Nanobody substitutions against a YwqK family antitoxin

The target is the toxin-antitoxin system YwqK family antitoxin from Corynebacterium alimapuense.

Target sequence: MIIKGDILTHFHSGGETKARGRIVADDPARMVGRWEFFKKAGFLWNIGNFDEDSRKHGDWTRYREDGSVEVAQVFEHGRRIS

Starting nanobody, numbered sequentially along the chain: QVQLQESGGGLVQAGGSLRLSCAGSGRFSDNYIIAWFRQAPGKEREFVSSIFWDTGSTVYRDSVKGRFTIARDNAANAVYLQMNSLKPEDTAVYYCAAIDLYTGERYWGQGTQVTVSS

Predicted structure:
């Protein structure tokens, strides 16, 4: 994995991007804000936001390989509300 | 869902060493970050170190770099925190956490007390 500023990029074992997003500088395991997740094949699989406590918050969208929406979720501080 | 059990805490003199262990009740997912946090009396819980379960990549808070080492043991389904050159400021309850990178869910252990005397 690589950290540049407050952006963390983590990789699949083959070197493909697996996850990317912002972390809190004093707590670098702490995910915040917008995060993108990719399958090993390279397509964007999941996207959404984490709140200040690294809980899912707001819209979360999971995609199929063809780019169509598989699941759309809404979270409120880690609790799925739809 | 995974249950975590910490061990290895205790009383040690300044300059001493301790090794904390965090064992999972089931196999950790390749999507997990396993992390150590600590909380001293009257203070907020703070990040100490983490390891990505799938690759073994590590992160440390600046104040423990060079003194603490986090490592994984895949066969034991466990993570260890080797704490060297301990200082009284390291005194805290140490918590293990498993963080699912894909869901944001966090699973916490019960904590283990580390006390460093001068």
């Amino acid at each position: 994995m690589i950290i540049k500023g407050d952006i963390l990029t983590h990789f699949h074992s083959g070197g493909e991007t697996k996850a990317r997003g912002r972390i809190v500088a004093d707590d670098p395991a702490r995910m915040v804000g917008r995060w993108e997740f990719f399958k090993k094949a390279g397509f964007l699989w999941n996207i959404g936001n984490f709140d200040e406590d690294s809980r899912k918050h707001g819209d979360w969208t999971r995609y199929r390989e063809d780019g169509s929406v598989e699941v759309a979720q809404v979270f409120e501080h880690g609790r799925r509300i739809s | 869902q995974v249950q975590l059990q910490e061990s290895g805490g205790g009383l040690v003199q300044a300059g001493g060493s301790l090794r904390l262990s965090c064992a999972g009740s089931g196999r950790f997912s390749d999507n997990y970050i396993i992390a150590w946090f600590r909380q001293a009396p009257g203070k907020e819980r703070e990040f100490v170190s983490s390891i990505f379960w799938d690759t073994g990549s590590t992160v440390y808070r600046d104040s423990v770099k060079g003194r603490f080492t986090i490592a994984r043991d895949n066969a034991a389904n466990a993570v260890y925190l080797q704490m060297n050159s301990l200082k009284p400021e390291d005194t805290a309850v140490y918590y293990c956490a498993a963080i699912d990178l894909y869901t944001g869910e966090r699973y916490w252990g019960q904590g283990t007390q580390v006390t460093v005397s001068s």

All structures and binding outcomes here are computed predictions, not measurements.

The first design puts tyrosine in place of Arg106 in the nanobody's CDR3, which is predicted to weaken binding greatly. The arginine lies at the fringe of the target's Ala29, Arg30 and Ser54, and the tyrosine variant has no reliable modelled placement. Such light contacts do not explain the loss, though charge or flexibility may matter. The starting design remains the running best.

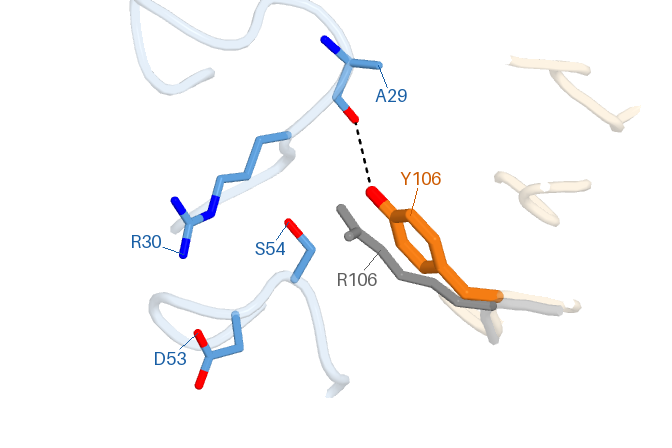
Tyrosine in place of Arg106 near the target's Ala29, Arg30 and Ser54, with the old side chain gray, the new one orange and target residues blue. These views use one predicted model apiece and draw its polar contacts as dashes; the discussion ignores those that don't recur across predictions.

Glutamine in place of Leu101, also in CDR3, is expected to enhance affinity. Leucine rests against the target's Ala19, Met31 and Trp35, while glutamine keeps only Met31. Elsewhere, the binder's Ile33 and Phe52 gain contact with the target's Pro28, and its Arg106 with the target's Ala29. A slimmer, more flexible side chain may let the rest of the nanobody settle closer. This design becomes the running best.

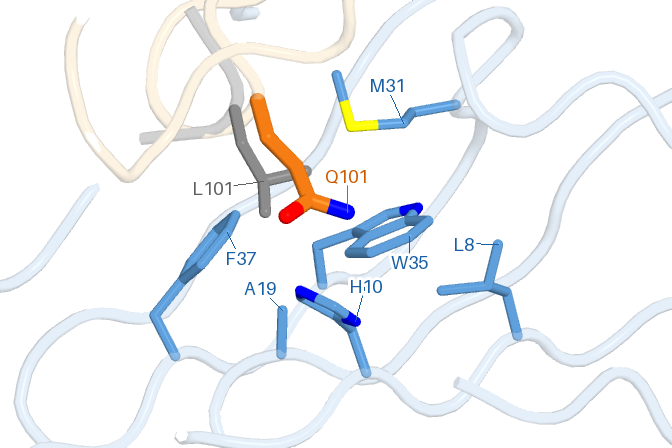
Glutamine in place of Leu101, with the target's Ala19, Met31 and Trp35.

Lysine in place of Ser50 in CDR2, together with tryptophan in place of Asp100 in CDR3, is strongly disfavored by the calculation. The original residues only graze the target, at Pro28 and Met31 respectively, and the variant cannot be placed with confidence. Both replacements add bulk and alter charge, so either could be responsible. Neither is kept.

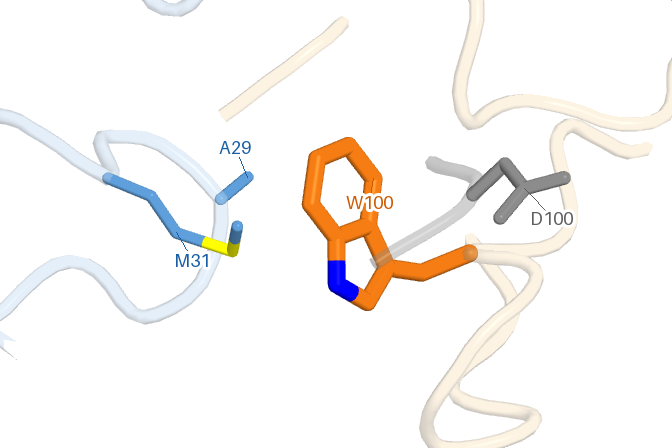
Tryptophan in place of Asp100, with the target's Ala29 and Met31.

With valine in place of Asp30 in CDR1, affinity is expected to fall sharply, and the substitution is dropped. Asp30 makes a backbone hydrogen bond to the target's Lys18, whereas the valine design has no dependable pose. Valine offers the same backbone atoms, so the effect may be indirect: a hydrophobic side chain that branches next to the backbone could reshape the loop.

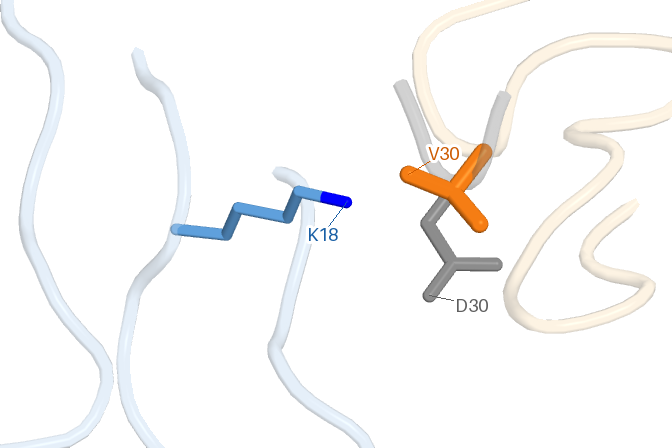
Valine in place of Asp30, with the target's Lys18.

Tyrosine in place of Ser50 is predicted to weaken binding markedly. The small serine just reaches the target's Pro28, and with the ring in its place no convincing complex emerges. Together with the earlier lysine design, this suggests that the position has little spare room. Serine stays.

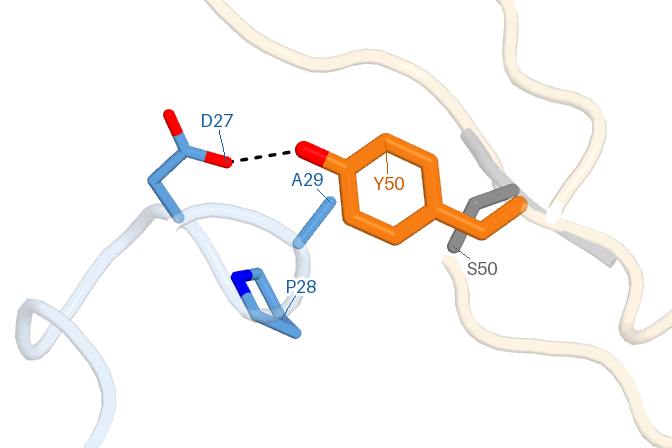
Tyrosine in place of Ser50, with the target's Asp27, Pro28 and Ala29.

The calculation strongly disfavors isoleucine in place of Thr55 in CDR2. Threonine lies against the target's His10, and the isoleucine variant finds no settled position. Both residues branch at the same carbon, so the likely problem is the lost hydroxyl or the extra bulk beside the polar histidine ring. The running best is unchanged.

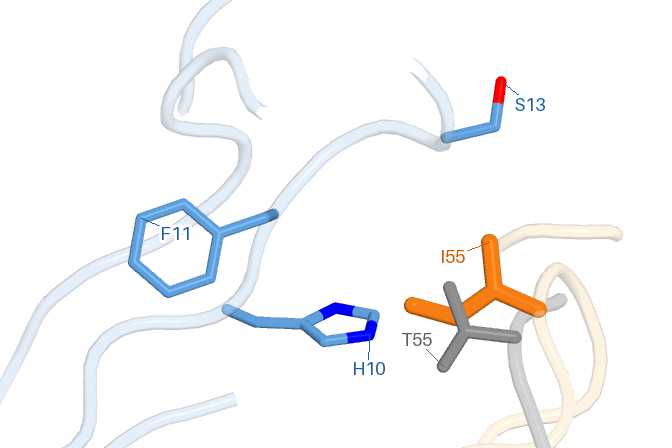
Isoleucine in place of Thr55, with the target's His10, Phe11 and Ser13.

Leucine in place of Ile99 and tyrosine in place of Gly104, both in CDR3, are expected to reduce affinity substantially. Ile99 touches the target's Ala29, and Gly104 skims its Met31, Phe50 and Ser54. The variant's binding mode is uncertain. A ring replacing glycine could crowd the surface or restrict the loop, but the leucine may contribute too. Both are discarded.

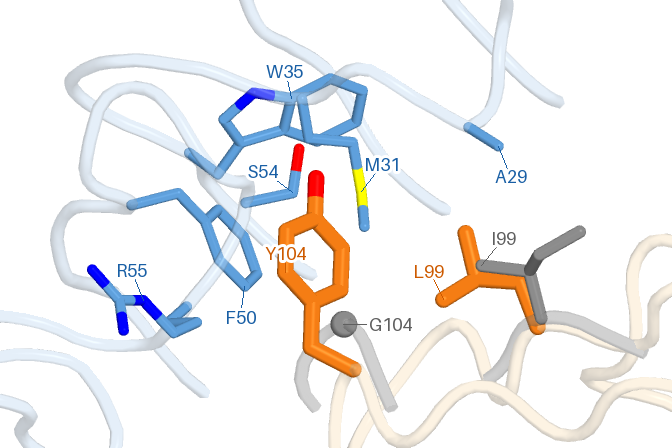
Leucine in place of Ile99 and tyrosine in place of Gly104, overlaid on the earlier design's pose, with the target's Ala29, Met31, Phe50 and Ser54.

Aspartate in place of Thr58 and isoleucine in place of Val59, both in CDR2, are predicted to strengthen binding. Position 58 is only marginally in contact with the target's Met1, before and after. Isoleucine keeps valine's contacts with the target's Met1 and Pro28 and extends to Ile3, plausibly filling this hydrophobic patch better. The binder's framework Phe37 now meets the target's Asp27, and its Arg106 forms a salt bridge with that same aspartate. In exchange, the binder's Ile33 and Phe52 leave the target's Pro28, and its Ile99 eases away from the target's Ala29. The gain belongs to the pair, and both enter the running best.

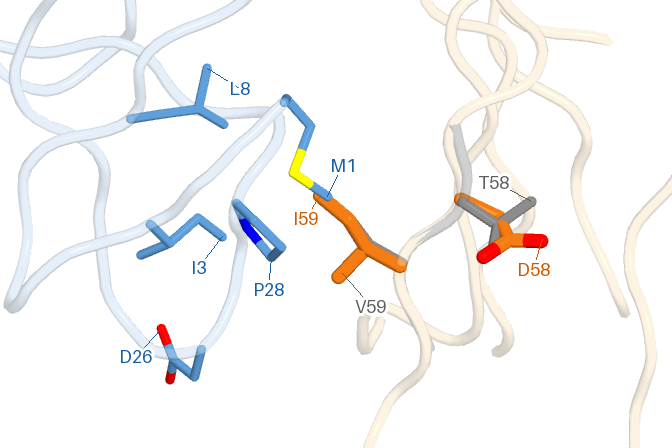
Aspartate in place of Thr58 and isoleucine in place of Val59, with the target's Met1, Ile3 and Pro28.

A design with glycine in place of Asn31 in CDR1 and methionine in place of Ile59 is heavily disfavored by the calculation. Asn31 only brushes the target's Lys18, while Ile59 covers its Met1, Ile3 and Pro28. No trustworthy pose remains. Glycine may loosen CDR1, or methionine may fit the patch less snugly than a compact, branched residue. Neither is carried forward.

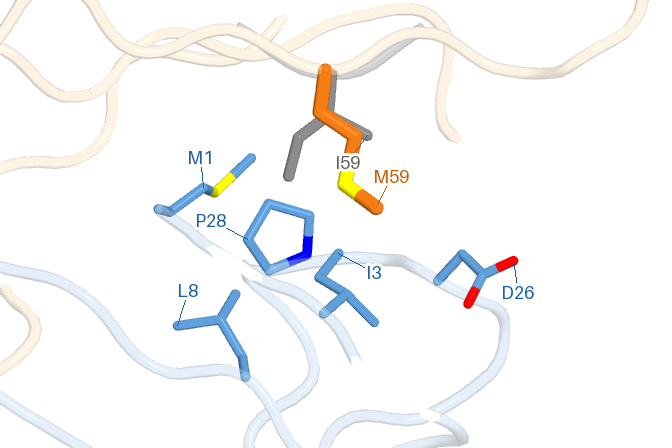
Methionine in place of Ile59, with the target's Met1, Ile3 and Pro28.

Asparagine in place of Phe52 in CDR2, with threonine back in place of Asp58, is expected to reduce affinity greatly. Phe52 spreads across the target's Met1, Leu8 and His10, whereas Asp58 hardly reaches Met1. The variant is not reliably positioned on the target. Losing a broad nonpolar ring seems the likelier cause, although the reversion is not tested alone. The running best stands.

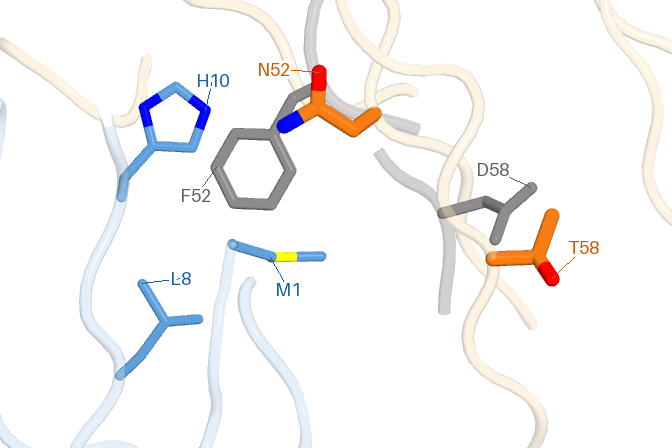
Asparagine in place of Phe52 and threonine in place of Asp58, with the target's Met1, Leu8 and His10.

Proline in place of Thr103 and serine in place of Arg106, both in CDR3, are predicted to leave binding much weaker. Thr103 skirts the target's Phe50, Ser54 and Lys56. Arg106 by now has both its salt bridge to the target's Asp27 and a hydrogen bond to the backbone of the target's Ala29. Serine lacks the charge and reach for that role, and proline may distort the loop. The variant yields no credible complex and is set aside.

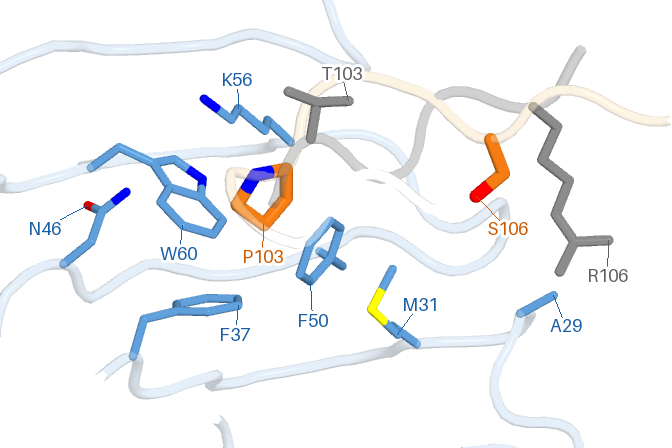
Proline in place of Thr103 and serine in place of Arg106, with the target's Ala29, Phe50 and Lys56.

The calculation is strongly against methionine in place of Thr55 combined with alanine in place of Ser57 in CDR2. Thr55 sits against the target's His10, and Ser57 hydrogen-bonds to the backbone of the target's Met1. The variant's pose is unresolved. Each substitution removes a hydroxyl at the interface, so either or both may matter, and neither is retained.

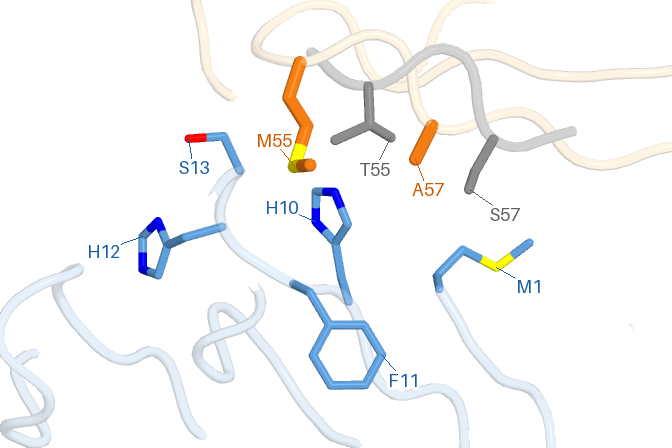
Methionine in place of Thr55 and alanine in place of Ser57, with the target's Met1 and His10.

Valine back in place of Ile59, with phenylalanine in place of Gln101, is expected to reduce affinity by a wide margin. Valine holds on to the target's Met1 and Pro28 but falls short of Ile3. Phenylalanine adds the target's His10 and Ala19 to the existing Met31 contact, and the binder's Ile33 picks up the target's Ala29. These additions do not rescue the design. The lost Ile3 contact or an awkward fit of the rigid ring could be the cause, and the running best keeps Ile59 and Gln101.

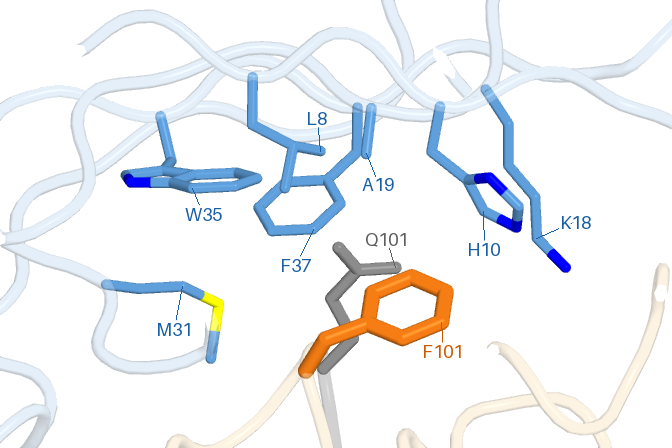
Phenylalanine in place of Gln101, with the target's His10, Ala19 and Met31.

Glutamine in place of Asp30 and methionine in place of Gln101 are favored by the calculation. Gln30 preserves the backbone hydrogen bond to the target's Lys18, so that bond does not require a negative side chain. Met101 stays on the target's Met31 and also reaches His10. Methionine is flexible like glutamine but nonpolar, which may suit this surface, though the two substitutions cannot be credited separately. Both join the running best.

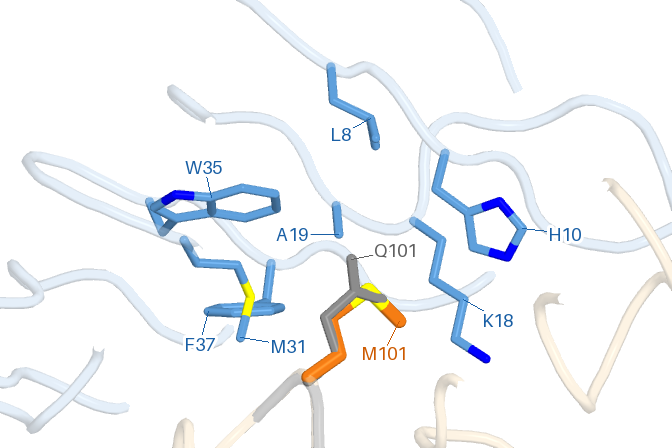
Methionine in place of Gln101, with the target's His10 and Met31.

Binding is predicted to weaken severely with leucine in place of Thr55 and threonine in place of Gly104. Thr55 adjoins the target's His10, and Gly104 passes lightly over its Met31, Phe50 and Ser54. The variant has no well-defined pose. The result fits a preference for a small polar residue at 55 and for glycine at 104, without distinguishing between them. Both substitutions are dropped.

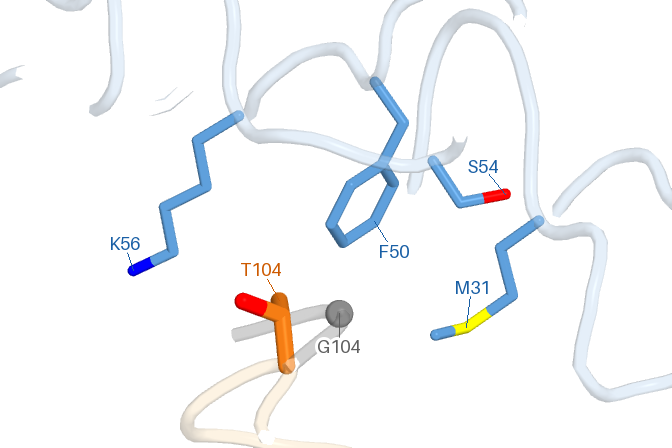
Threonine in place of Gly104, with the target's Met31, Phe50 and Ser54.

Glutamine in place of Phe52 and isoleucine in place of Gly104 are likewise expected to reduce affinity steeply. The design gives up the ring that covers the target's Met1, Leu8 and His10, and adds bulk where glycine just clears the target's Met31, Phe50 and Ser54. Either change could explain why the modelled complex becomes unreliable. The running best keeps both original residues.

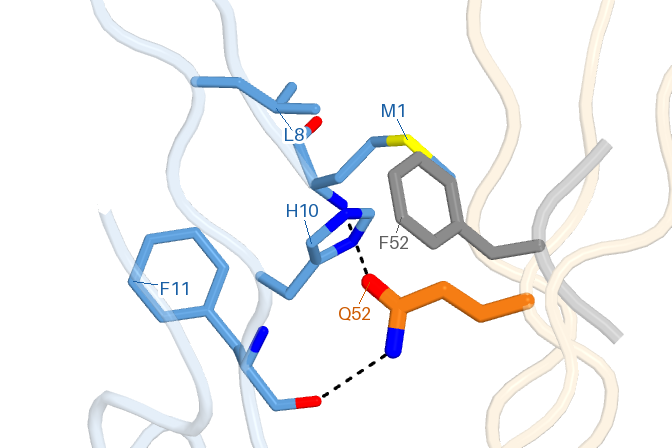
Glutamine in place of Phe52, with the target's Met1, Leu8 and His10.

Tyrosine in place of Ile99 is strongly disfavored by the calculation. Isoleucine now only grazes the target's Ala29 and Met31, and tyrosine presses against both. The binder's Tyr102 also gains a backbone hydrogen bond to the target's Lys56, but the salt bridge between the binder's Arg106 and the target's Asp27 disappears. The ring may shift CDR3 and trade a valuable interaction for lesser ones. Ile99 stays.

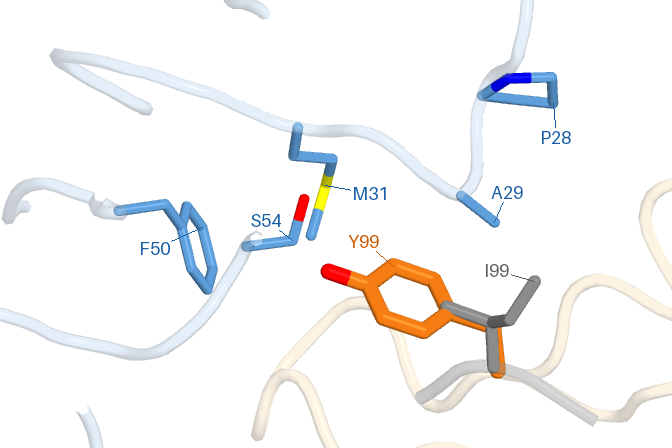
Tyrosine in place of Ile99, with the target's Ala29 and Met31.

Tyrosine in place of Met101 is predicted to weaken binding considerably. It keeps the target's Met31, loses His10, and gains contact with the target's Phe37 and a hydrogen bond to its Lys18. The binder's Ile33 and Phe47 also reach the target's Ala29 and Asp26, respectively. However, the binder's Gln30 loses its backbone hydrogen bond to that same Lys18, suggesting that the tyrosine disturbs an arrangement already in place. As with phenylalanine, a ring here appears less suitable than a flexible chain, and Met101 is retained.

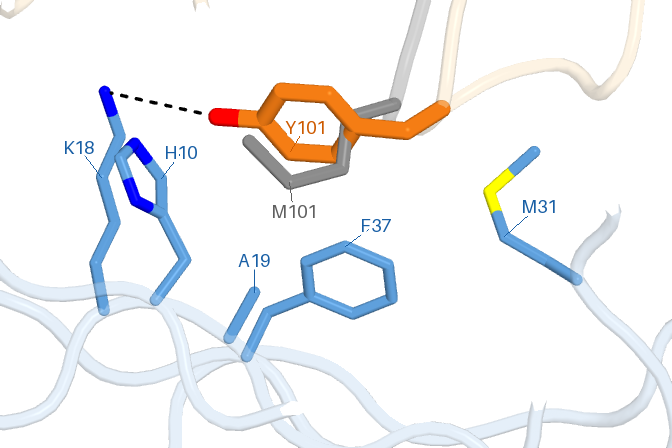
Tyrosine in place of Met101, with the target's His10, Lys18, Met31 and Phe37.

The best design overall carries glutamine in place of Asp30, aspartate in place of Thr58, isoleucine in place of Val59 and methionine in place of Leu101. It is predicted to bind far more strongly than the starting nanobody, with a confidently modelled interface.

Final sequence: QVQLQESGGGLVQAGGSLRLSCAGSGRFSQNYIIAWFRQAPGKEREFVSSIFWDTGSDIYRDSVKGRFTIARDNAANAVYLQMNSLKPEDTAVYYCAAIDMYTGERYWGQGTQVTVSS

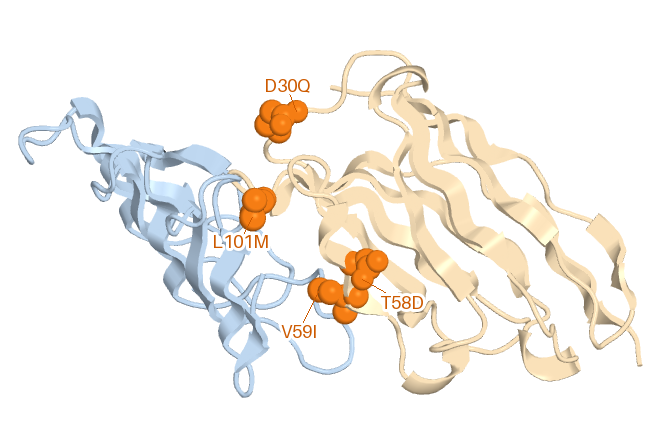
The final complex, with the target pale blue, the binder pale orange and the side chains that differ from the start as orange spheres.

The predictions favor a binder that covers the target's nonpolar patches with closely fitting side chains. That means a ring at binder position 52 over the target's Met1, Leu8 and His10, isoleucine at 59 against its Met1, Ile3 and Pro28, and a flexible chain such as methionine at 101 against its His10 and Met31. Three unvaried aromatic residues complete the cover: the binder's Phe37 and Phe47 meet the target's Asp27, with Phe47 also on its Pro28, and the binder's Tyr102 meets the target's Phe37 and Trp45.

Around these, the favored design keeps its polar links. The binder's Asp54, also unvaried, forms a salt bridge with the target's Lys18 and a hydrogen bond with its His10. Binder position 30 suits a polar residue that preserves the backbone bond to Lys18, and small hydroxyl-bearing residues at 55 and 57 meet the target's His10 and Met1. The binder's Arg106 pairs with the target's Asp27 and the backbone of Ala29, despite the like charge of the target's Arg30 nearby.

The calculation argues against tyrosine at binder positions 50, 99, 101 and 106, valine at 30 and larger hydrophobic residues at 55. Replacing Phe52 or Gly104 also looks unfavorable, though that evidence comes only from paired substitutions. Extra contact alone is a poor guide on this target, especially when it costs an existing link to its Lys18 or Asp27.